User: The target is UDP-N-acetylglucosamine--dolichyl-phosphate N-acetylglucosaminyltransferase, or possibly one domain of it.

Target sequence: MAGKKIVIYIPTYNVAHTLPNVLDRIPPELKKRASELLVIDNASSDNTYLTAVQYKADKRLHNMHVIKNERNLGYGGSQKKAYQYAIDHGYDIIVMLHGDAQYAPEKVPLILKPLENDEADFVFGSRMAGNPLGGGMPLWRYFGNRVITFCQNLVLGLHLSEYHSGFRAFSCKALKKIPFQRCADDYHFDTDILIQFRLADMRIAEEPIPTHYGKESRSPTVLQTVNYTINIFIALFEYMVHRLGIRKVAKFDF

Starting design, an 86-residue minibinder: EDEDEDEDEDEDKLVYGAFVYMFDTLFERMRNKLFEDIDEDDSSSLFNKILNNLGIDADKFFKMYYEYGSAKASFLFFFFLFKKLN

Folding the sequences together gives this model.
């Protein structure tokens, strides 16, 4: 299965200490096979940008590009830039691999496979489908994730193991068919775009990936968790009022 | 819990406060999303029409809101949206 043009997108924000390890862990054959490694730095305040530039130079990675946003565009805002970049450059597949080592770079080939085989339009790595408790996930996070996912599945009519993974790959052909530029600029981008794929009746697949809760992991505060949960339910609310014709929701009107 | 380890009541108050905050905020944001581009005087009347279209008695809804706050109102509104969708 050859001929797919793949870009590996690595979003970064204050990850100078983890980024080289993430890049090292990308399988060497994938580094060669990928058309581009695209690091987009979201206006880091630490040495992340310079670390990425030095890594490219030290490893002589001619297919690596490092871009620094003029300001923090948000988690979703930086993704919009990356997905548009992939479309504009004629890529077939874009995969997002975070620079903070939260997700295993060794699993990128697993995430790519359903797209390369034209079996899915959107693939994500699911820690909830793996062994999250064996990987150190606290019980309250596990239970909370299960409850929220149940509600999302119920409203959306899907059977996903989670909705919150940042380890994602997309068909660029599919991305052209949805208004992802209208999605949220923050962390809720991930929910918005998934709902867009659902509304477009596109094929969503998931692959189990390992959970790693170590000392370099950062856990959200209770308030951050509550705010995130509120916005998940607001997205479901927006989906429902749009589907019922009560309000046209711009990000879902396509 | 990580700030105040003196009493179980402090932990319970934190959890309860988080739930109250969540539902109060959820109801306000849902209403704001419904009426984002609509004049404030018209939004009340439109909201009543939306409630009635969903099969929710507007008078009972607002009586519940005033008696029990936004939490029960949010749940009921969300539930009837879901029920109507299906």
């Amino acid at each position: 299965m050859a001929g797919k043009k793949i870009v590996i997108y690595i979003p970064t924000y204050n990850v100078a200490h983890t980024l080289p390890n993430v890049l090292d862990r990308i399988p060497p054959e994938l580094k060669k096979r990928a058309s581009e490694l695209l690091v987009i730095d979201n206006a880091s305040s630490d040495n992340t940008y310079l670390t990425a530039v030095q890594y490219k130079a030290d490893k002589r990675l001619h297919n690596m590009h490092v871009i620094k946003n003029e300001r923090n565009l948000g988690y979703g805002g930086s993704q919009k830039k990356a997905y548009q970049y992939a479309i504009d450059h004629g890529y077939d597949i874009i995969v997002m691999l975070h620079g903070d080592a939260q997700y295993a770079p060794e699993k990128v080939p697993l995430i790519l496979k359903p797209l390369e085989n034209d079996e899915a339009d959107f693939v994500f790595g699911s820690r909830m489908a793996g062994n999250p408790l064996g990987g150190g996930m606290p019980l309250w996070r596990y239970f909370g994730n299960r409850v929220i996912t149940f509600c999302q599945n119920l409203v959306l009519g899907l059977h996903l193991s989670e909705y919150h993974s940042g380890f994602r790959a997309f068909s660029c052909k599919a991305l052209k068919k949805i208004p992802f530029q209208r999605c949220a600029d923050d962390y809720h981008f991930d929910t918005d775009i998934l709902i867009q794929f659902r509304l477009a009746d596109m094929r969503i697949a998931e692959e189990p990936i390992p959970t790693h809760y170590g000392k370099e992991s950062r856990s959200p505060t209770v308030l951050q968790t509550v705010n995130y949960t509120i916005n998940i339910f607001i997205a479901l609310f927006e989906y429902m009022v749009h589907r019922l014709g009560i309000r046209k929701v711009a990000k879902f009107d396509f | 819990e990580d700030e105040d380890e003196d009493e179980d009541e402090d932990e319970d108050k934190l959890v309860y406060g988080a739930f109250v905050y969540m539902f109060d905020t959820l109801f306000e944001r849902m209403r704001n999303k419904l009426f984002e581009d609509i004049d404030e005087d018209d939004s009340s009347s439109l909201f009543n029409k939306i409630l009635n279209n969903l099969g929710i008695d507007a008078d009972k809804f607002f009586k519940m809101y005033y008696e029990y706050g936004s939490a029960k109102a949010s749940f009921l509104f969300f539930f009837f949206l879901f029920k109507k969708l299906n």

What is the site like?

Advisor: It is mostly helical and hydrophobic, spanning the target's Val222 to Arg247, plus Leu154 and Val155. The binder meets it mainly with helices 1 and 4. All structures and outcomes here are model predictions, untested by experiment.

User: Take the starting design as the reference, to be replaced whenever a variant beats it. The binder's Lys72, in helix 4, has no steady target contact. Does K72S enhance binding?

Advisor: Yes, it is predicted to, and this variant becomes the reference. Ser72 makes no steady contact either, so the interface offers no explanation for the gain.

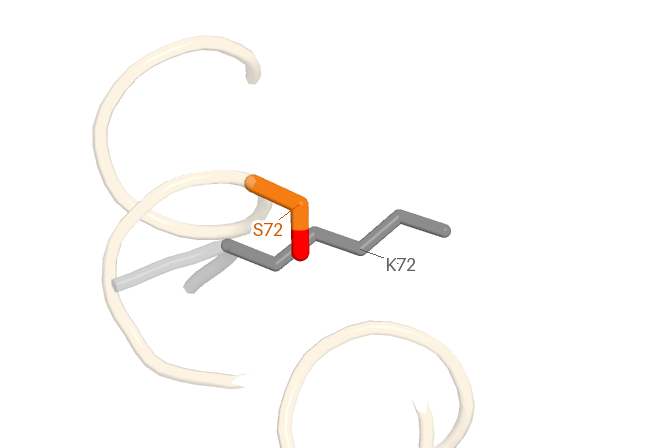
K72S, with the old side chain gray and the new one orange; target residues, blue in these close-ups, are too distant to appear. Throughout, dashed lines are the polar contacts of just the one model drawn; the discussion ignores those that don't recur across predictions.

User: The binder's Phe77, in helix 4, rests against the target's Phe237. Does binding get worse or better with F77Y?

Advisor: Much worse, by prediction, with no reliable bound arrangement. Tyrosine adds only a hydroxyl, which may be crowded or lack a hydrogen-bond partner in these oily surroundings.

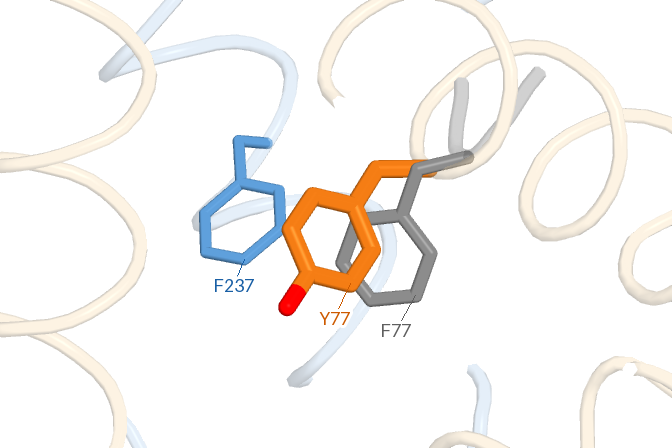
F77Y beside the target's Phe237.

User: The binder's Tyr21, in helix 1, touches the target's Val226, while Leu85, in helix 4, meets the target's Arg243 and Leu244. Would you expect Y21S with L85Y to loosen the hold?

Advisor: Yes, the predicted hold loosens greatly, and the binder cannot be placed with confidence. Serine gives up an aromatic ring at one end of the interface, and tyrosine adds bulk at the other. Either or both could be responsible.

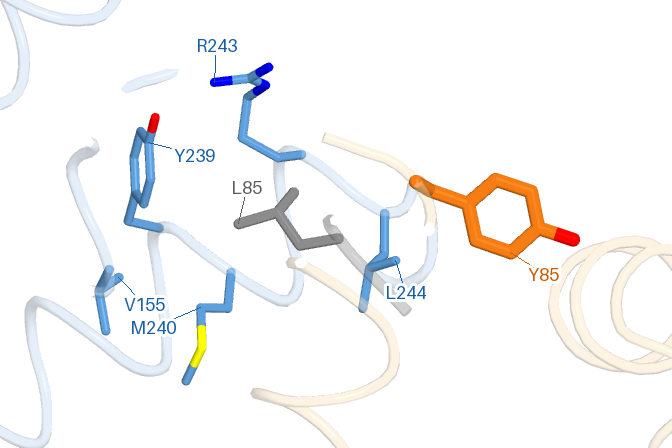
L85Y with the target's Val155, Tyr239, Met240, Arg243 and Leu244.

User: The binder's Leu81, in helix 4, nestles among the target's Phe237, Met240 and Val241. Where does L81Y stand relative to the reference?

Advisor: Far behind in the predictions, without a dependable docked structure. Leucine probably fills a snug hydrophobic hollow, where a longer, rigid ring with a polar tip fits poorly.

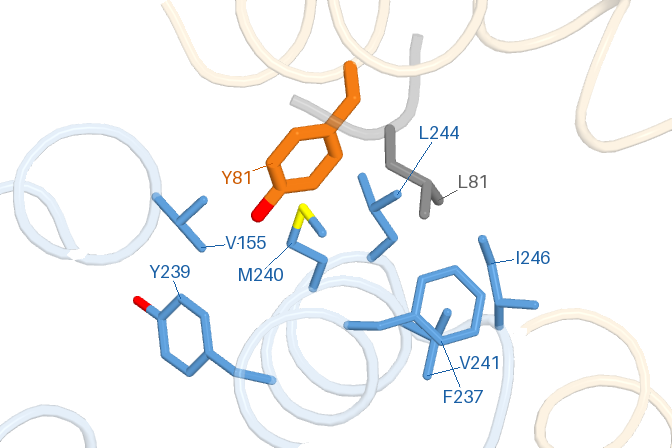
L81Y among target residues including Phe237, Met240 and Val241.

User: The binder's Asn53, in helix 2, and Phe75, in helix 4, lack steady target contacts, while Phe78 lies against the target's Phe233, Phe237 and Met240. Do N53M, F75I and F78M together enhance binding?

Advisor: Yes, predicted binding improves, and all three join the reference. Met53 reaches the target's Ile246, Ile75 has no steady contact, and Met78 keeps the target's Phe237 and Met240 but loses Phe233. The added hydrophobic contact may help, as may methionine's flexibility, but no single mutation can be credited.

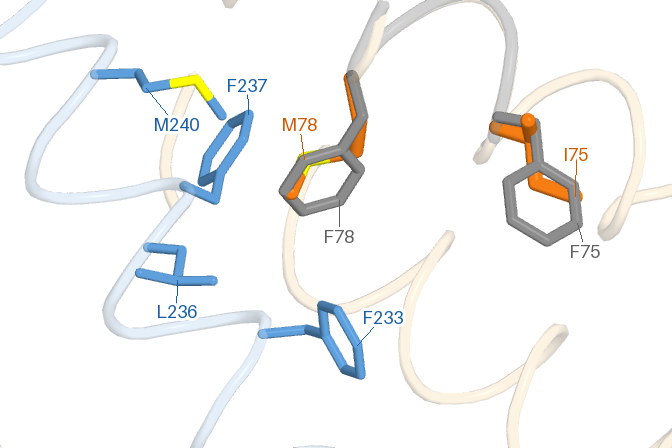
F78M and F75I with the target's Phe233, Leu236, Phe237 and Met240.

User: The binder's Lys84, in helix 4, leans on the target's Leu244. Is binding worse or better with K84I?

Advisor: The prediction is far worse, and no convincing complex emerges. Lysine can lay its carbon chain against leucine while keeping its charge in water. Isoleucine, shorter and branched near the backbone, may be unable to fill that role despite being hydrophobic.

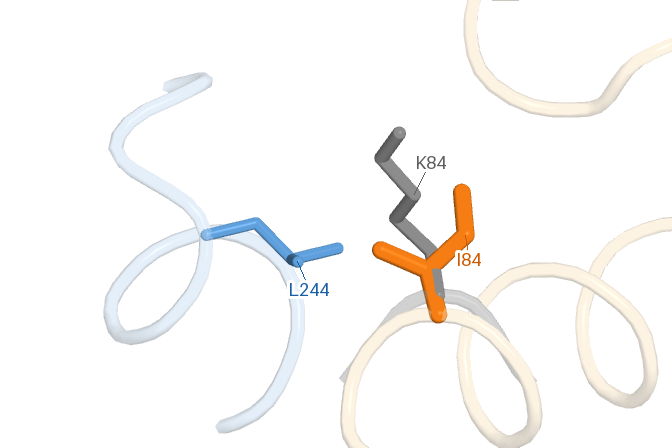
K84I next to the target's Leu244.

User: The binder's Leu26, in helix 1, contacts the target's Phe233 and Ile234, whereas Leu76, in helix 4, has no steady partner on the target. Would L26F with L76I loosen the hold?

Advisor: No, the modelled hold tightens, and both mutations are carried forward. Phe26 keeps both partners and adds the target's Ile230, while Ile76 stays out of the interface. The larger ring plausibly covers this hydrophobic patch more fully, though the pair's effects cannot be separated.

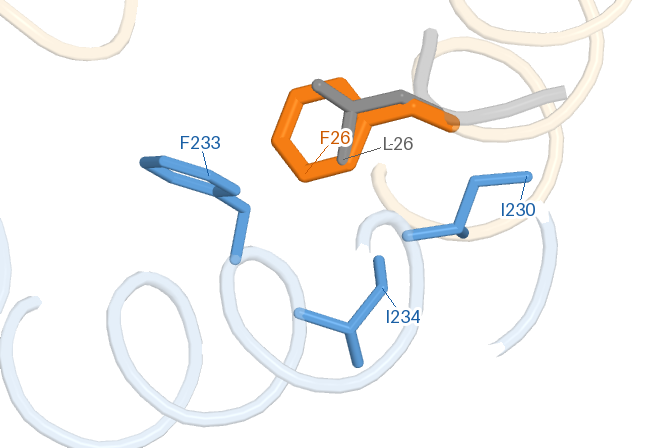
L26F with the target's Ile230, Phe233 and Ile234.

User: The binder's Met30, in helix 1, touches the target's Phe237, and Leu81 still sits among the target's Phe237, Met240 and Val241. Where does M30P with L81F stand?

Advisor: Far behind the reference, with no trustworthy binding position predicted. Proline lacks the backbone NH that a helix uses for hydrogen bonding and may distort helix 1. Phenylalanine may crowd position 81, as tyrosine seems to, but the blame cannot be assigned.

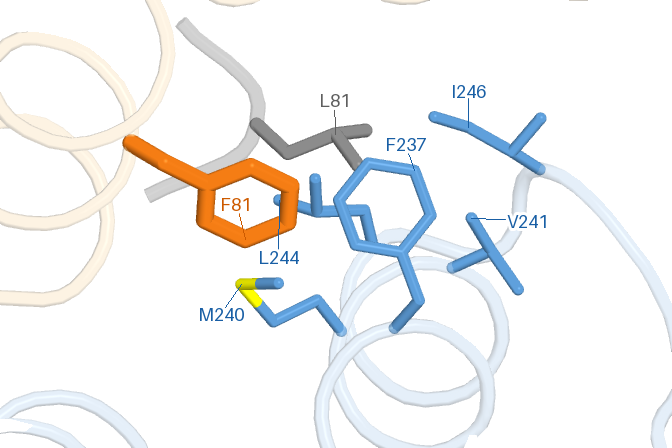
L81F with the target's Phe237, Met240, Val241, Leu244 and Ile246.

User: Back to the binder's Phe77, against the target's Phe237. Does F77M enhance binding?

Advisor: No, predicted binding is essentially unaltered, so phenylalanine stays. Met77 has no steady target contact, which suggests that the ring's contribution is dispensable. The trouble with tyrosine is therefore more likely its added hydroxyl than a lost contact.

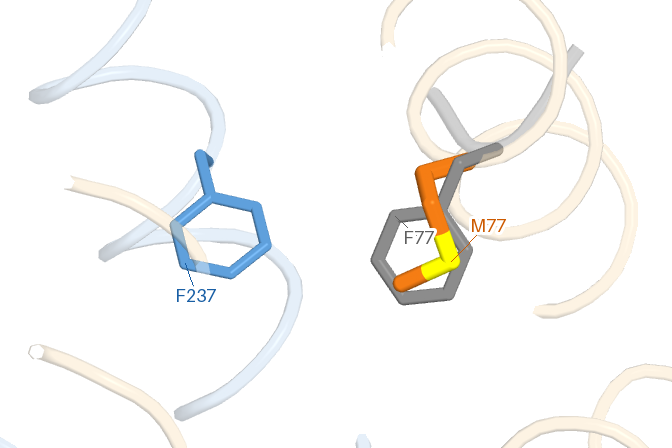
F77M near the target's Phe237.

User: The binder's Asp12, in helix 1, makes no lasting contact with the target. Is D12A worse or better?

Advisor: Most likely neither, according to the predictions, and Asp12 remains. Ala12 is also clear of the target, so this charge seems to matter little.

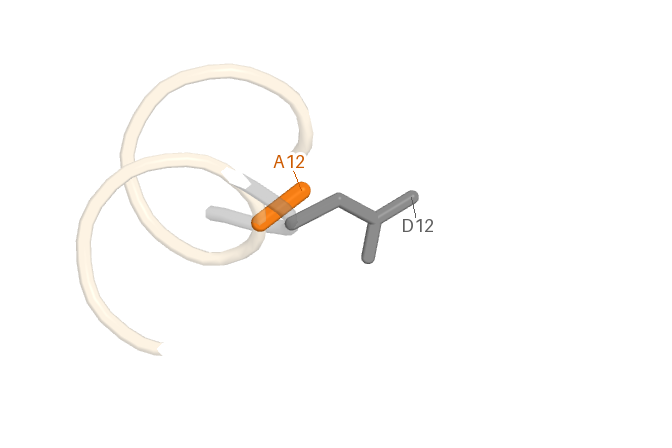
D12A, with no target residue near enough to draw.

User: Would you expect M30Q to loosen the hold, given that the binder's Met30 lies against the target's Phe237?

Advisor: Yes, the computed hold is much looser. Gln30 still touches that phenylalanine, but puts a polar amide where methionine offers a nonpolar surface. Shielding the amide from water is probably costly, so preserving a contact is not enough. This also means that a change at position 30 could account for the M30P and L81F result by itself.

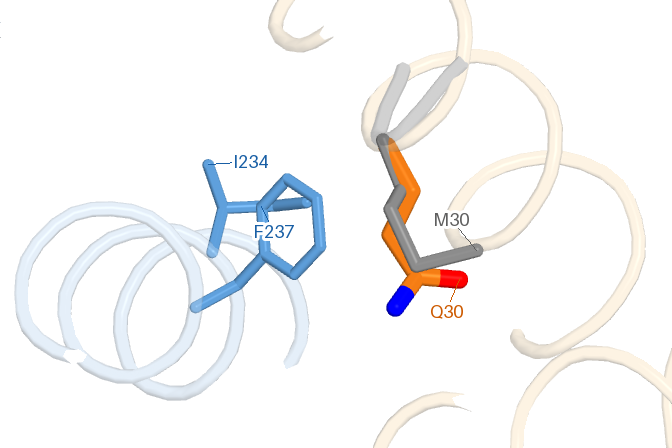
M30Q with the target's Ile234 and Phe237.

User: The binder's Val15, in helix 1, has no steady target contact. Where does V15L stand?

Advisor: Level with the reference in predicted binding, so it is not adopted. Leucine generally suits helices better than valine, but Leu15 gains no target contact and brings no evident benefit.

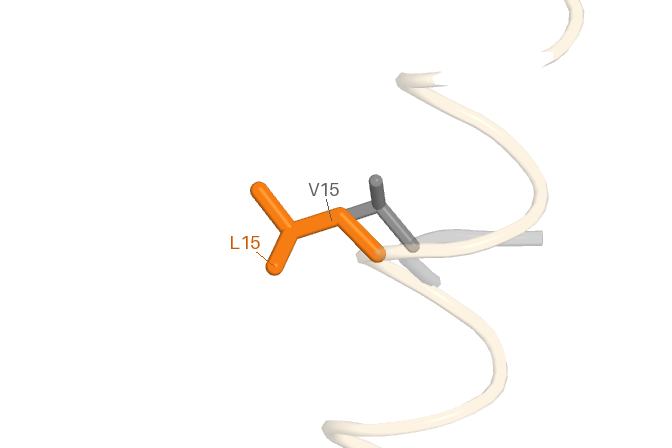
V15L, with no target residue within drawing range.

User: The binder's Leu46, in helix 2, also lacks a steady target contact. Does L46E enhance binding?

Advisor: Yes, in the predictions it does, and it enters the reference. Glu46 forms no steady contact, and a backbone hydrogen bond between the binder's Glu36 and the target's Arg247 disappears. The contacts do not explain the improvement, though a more polar binder surface might play a part.

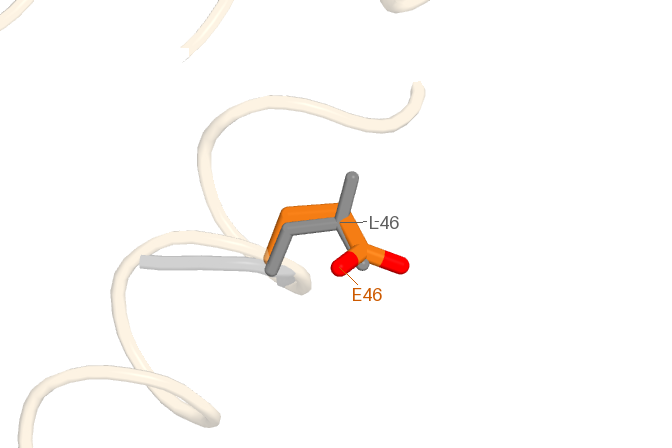
L46E, with no target residue close enough to show.

User: Neither Asp42 nor Ser45, in the binder's helix 2, steadily touches the target. Is binding worse or better with D42E and S45E?

Advisor: Most likely neither; the prediction hardly moves, and the reference stands. Both glutamates remain outside the interface. Elsewhere, the binder's Tyr21 picks up a contact with the target's Ile230, without apparent advantage.

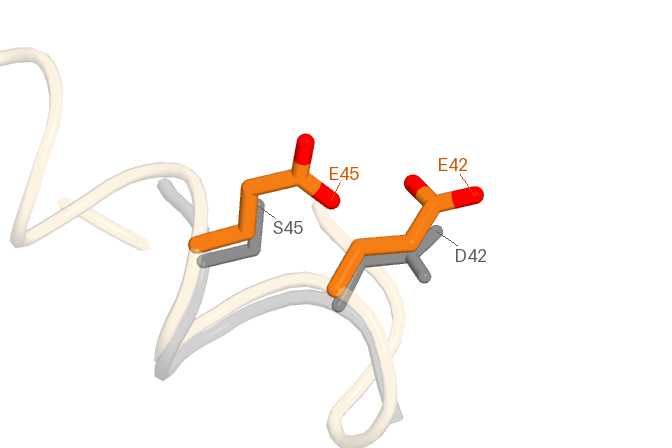
D42E and S45E, with no target residue nearby to draw.

User: The binder's Ile38, in a loop, just grazes the target's Arg247. Would I38V loosen the hold?

Advisor: No, the expected hold is about the same, and Ile38 is retained. Val38 brushes the arginine just as lightly, so one methyl group probably counts for little at this fringe.

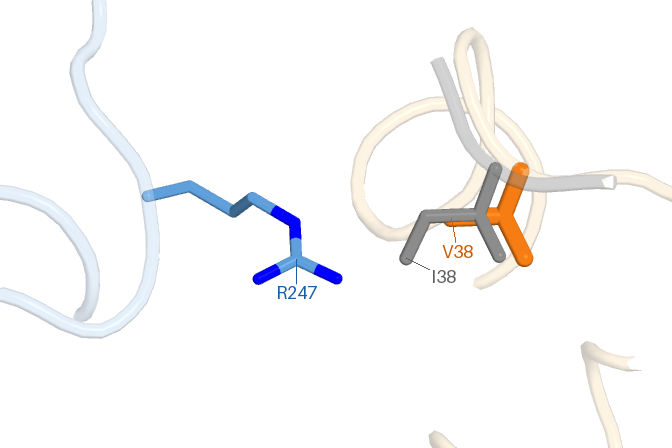
I38V near the target's Arg247.

User: Which design is best overall?

Advisor: The one carrying L26F, L46E, N53M, K72S, F75I, L76I and F78M. It is predicted to bind far better than the start, with a confidently modelled interface.

Its sequence: EDEDEDEDEDEDKLVYGAFVYMFDTFFERMRNKLFEDIDEDDSSSEFNKILNMLGIDADKFFKMYYEYGSASASIIFMFFLFKKLN

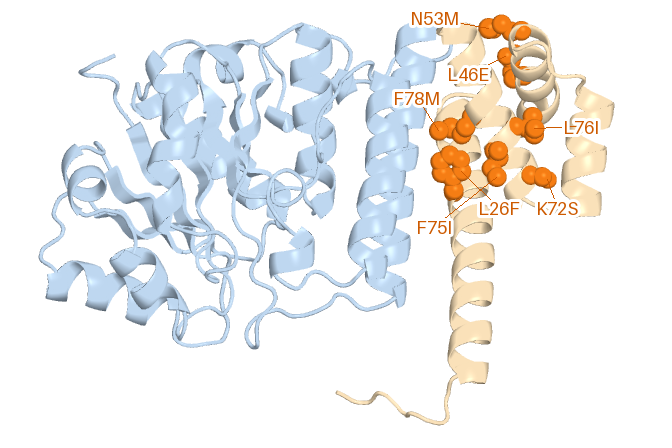
The final complex, with the target pale blue, the binder pale orange and side chains that differ from the start as orange spheres.

User: What does this target want from a binder?

Advisor: The predictions favor a nonpolar surface fitted around the target's Phe237, supplied by the binder's Met30, Leu34, Phe77, Met78 and Leu81. Position 30 favors methionine over polar glutamine, position 81 favors leucine over tyrosine, and position 77 accepts phenylalanine or methionine.

Along helix 1, the binder's Tyr21, Met22, Thr25 and Phe26 cover the target's hydrophobic stripe from Leu223 to Ile234. The binder's Tyr21 and Arg29 hydrogen-bond to the target's Asn227 and Asn231, respectively, and its Lys33 forms a salt bridge with the target's Glu238, although no variant isolates these bonds.

Around the edge, the binder's Ile50 and Met53 meet the target's Ile246, its Phe82 meets the target's Leu154 and Val155, and its Lys84 and Leu85 meet the target's Leu244. Away from the interface, the predictions favor Ser72 and Glu46 for unclear reasons.

They argue against polar groups in the contacts around the target's Phe237 and against isoleucine at binder position 84. The pairs Y21S with L85Y and M30P with L81F are also best avoided.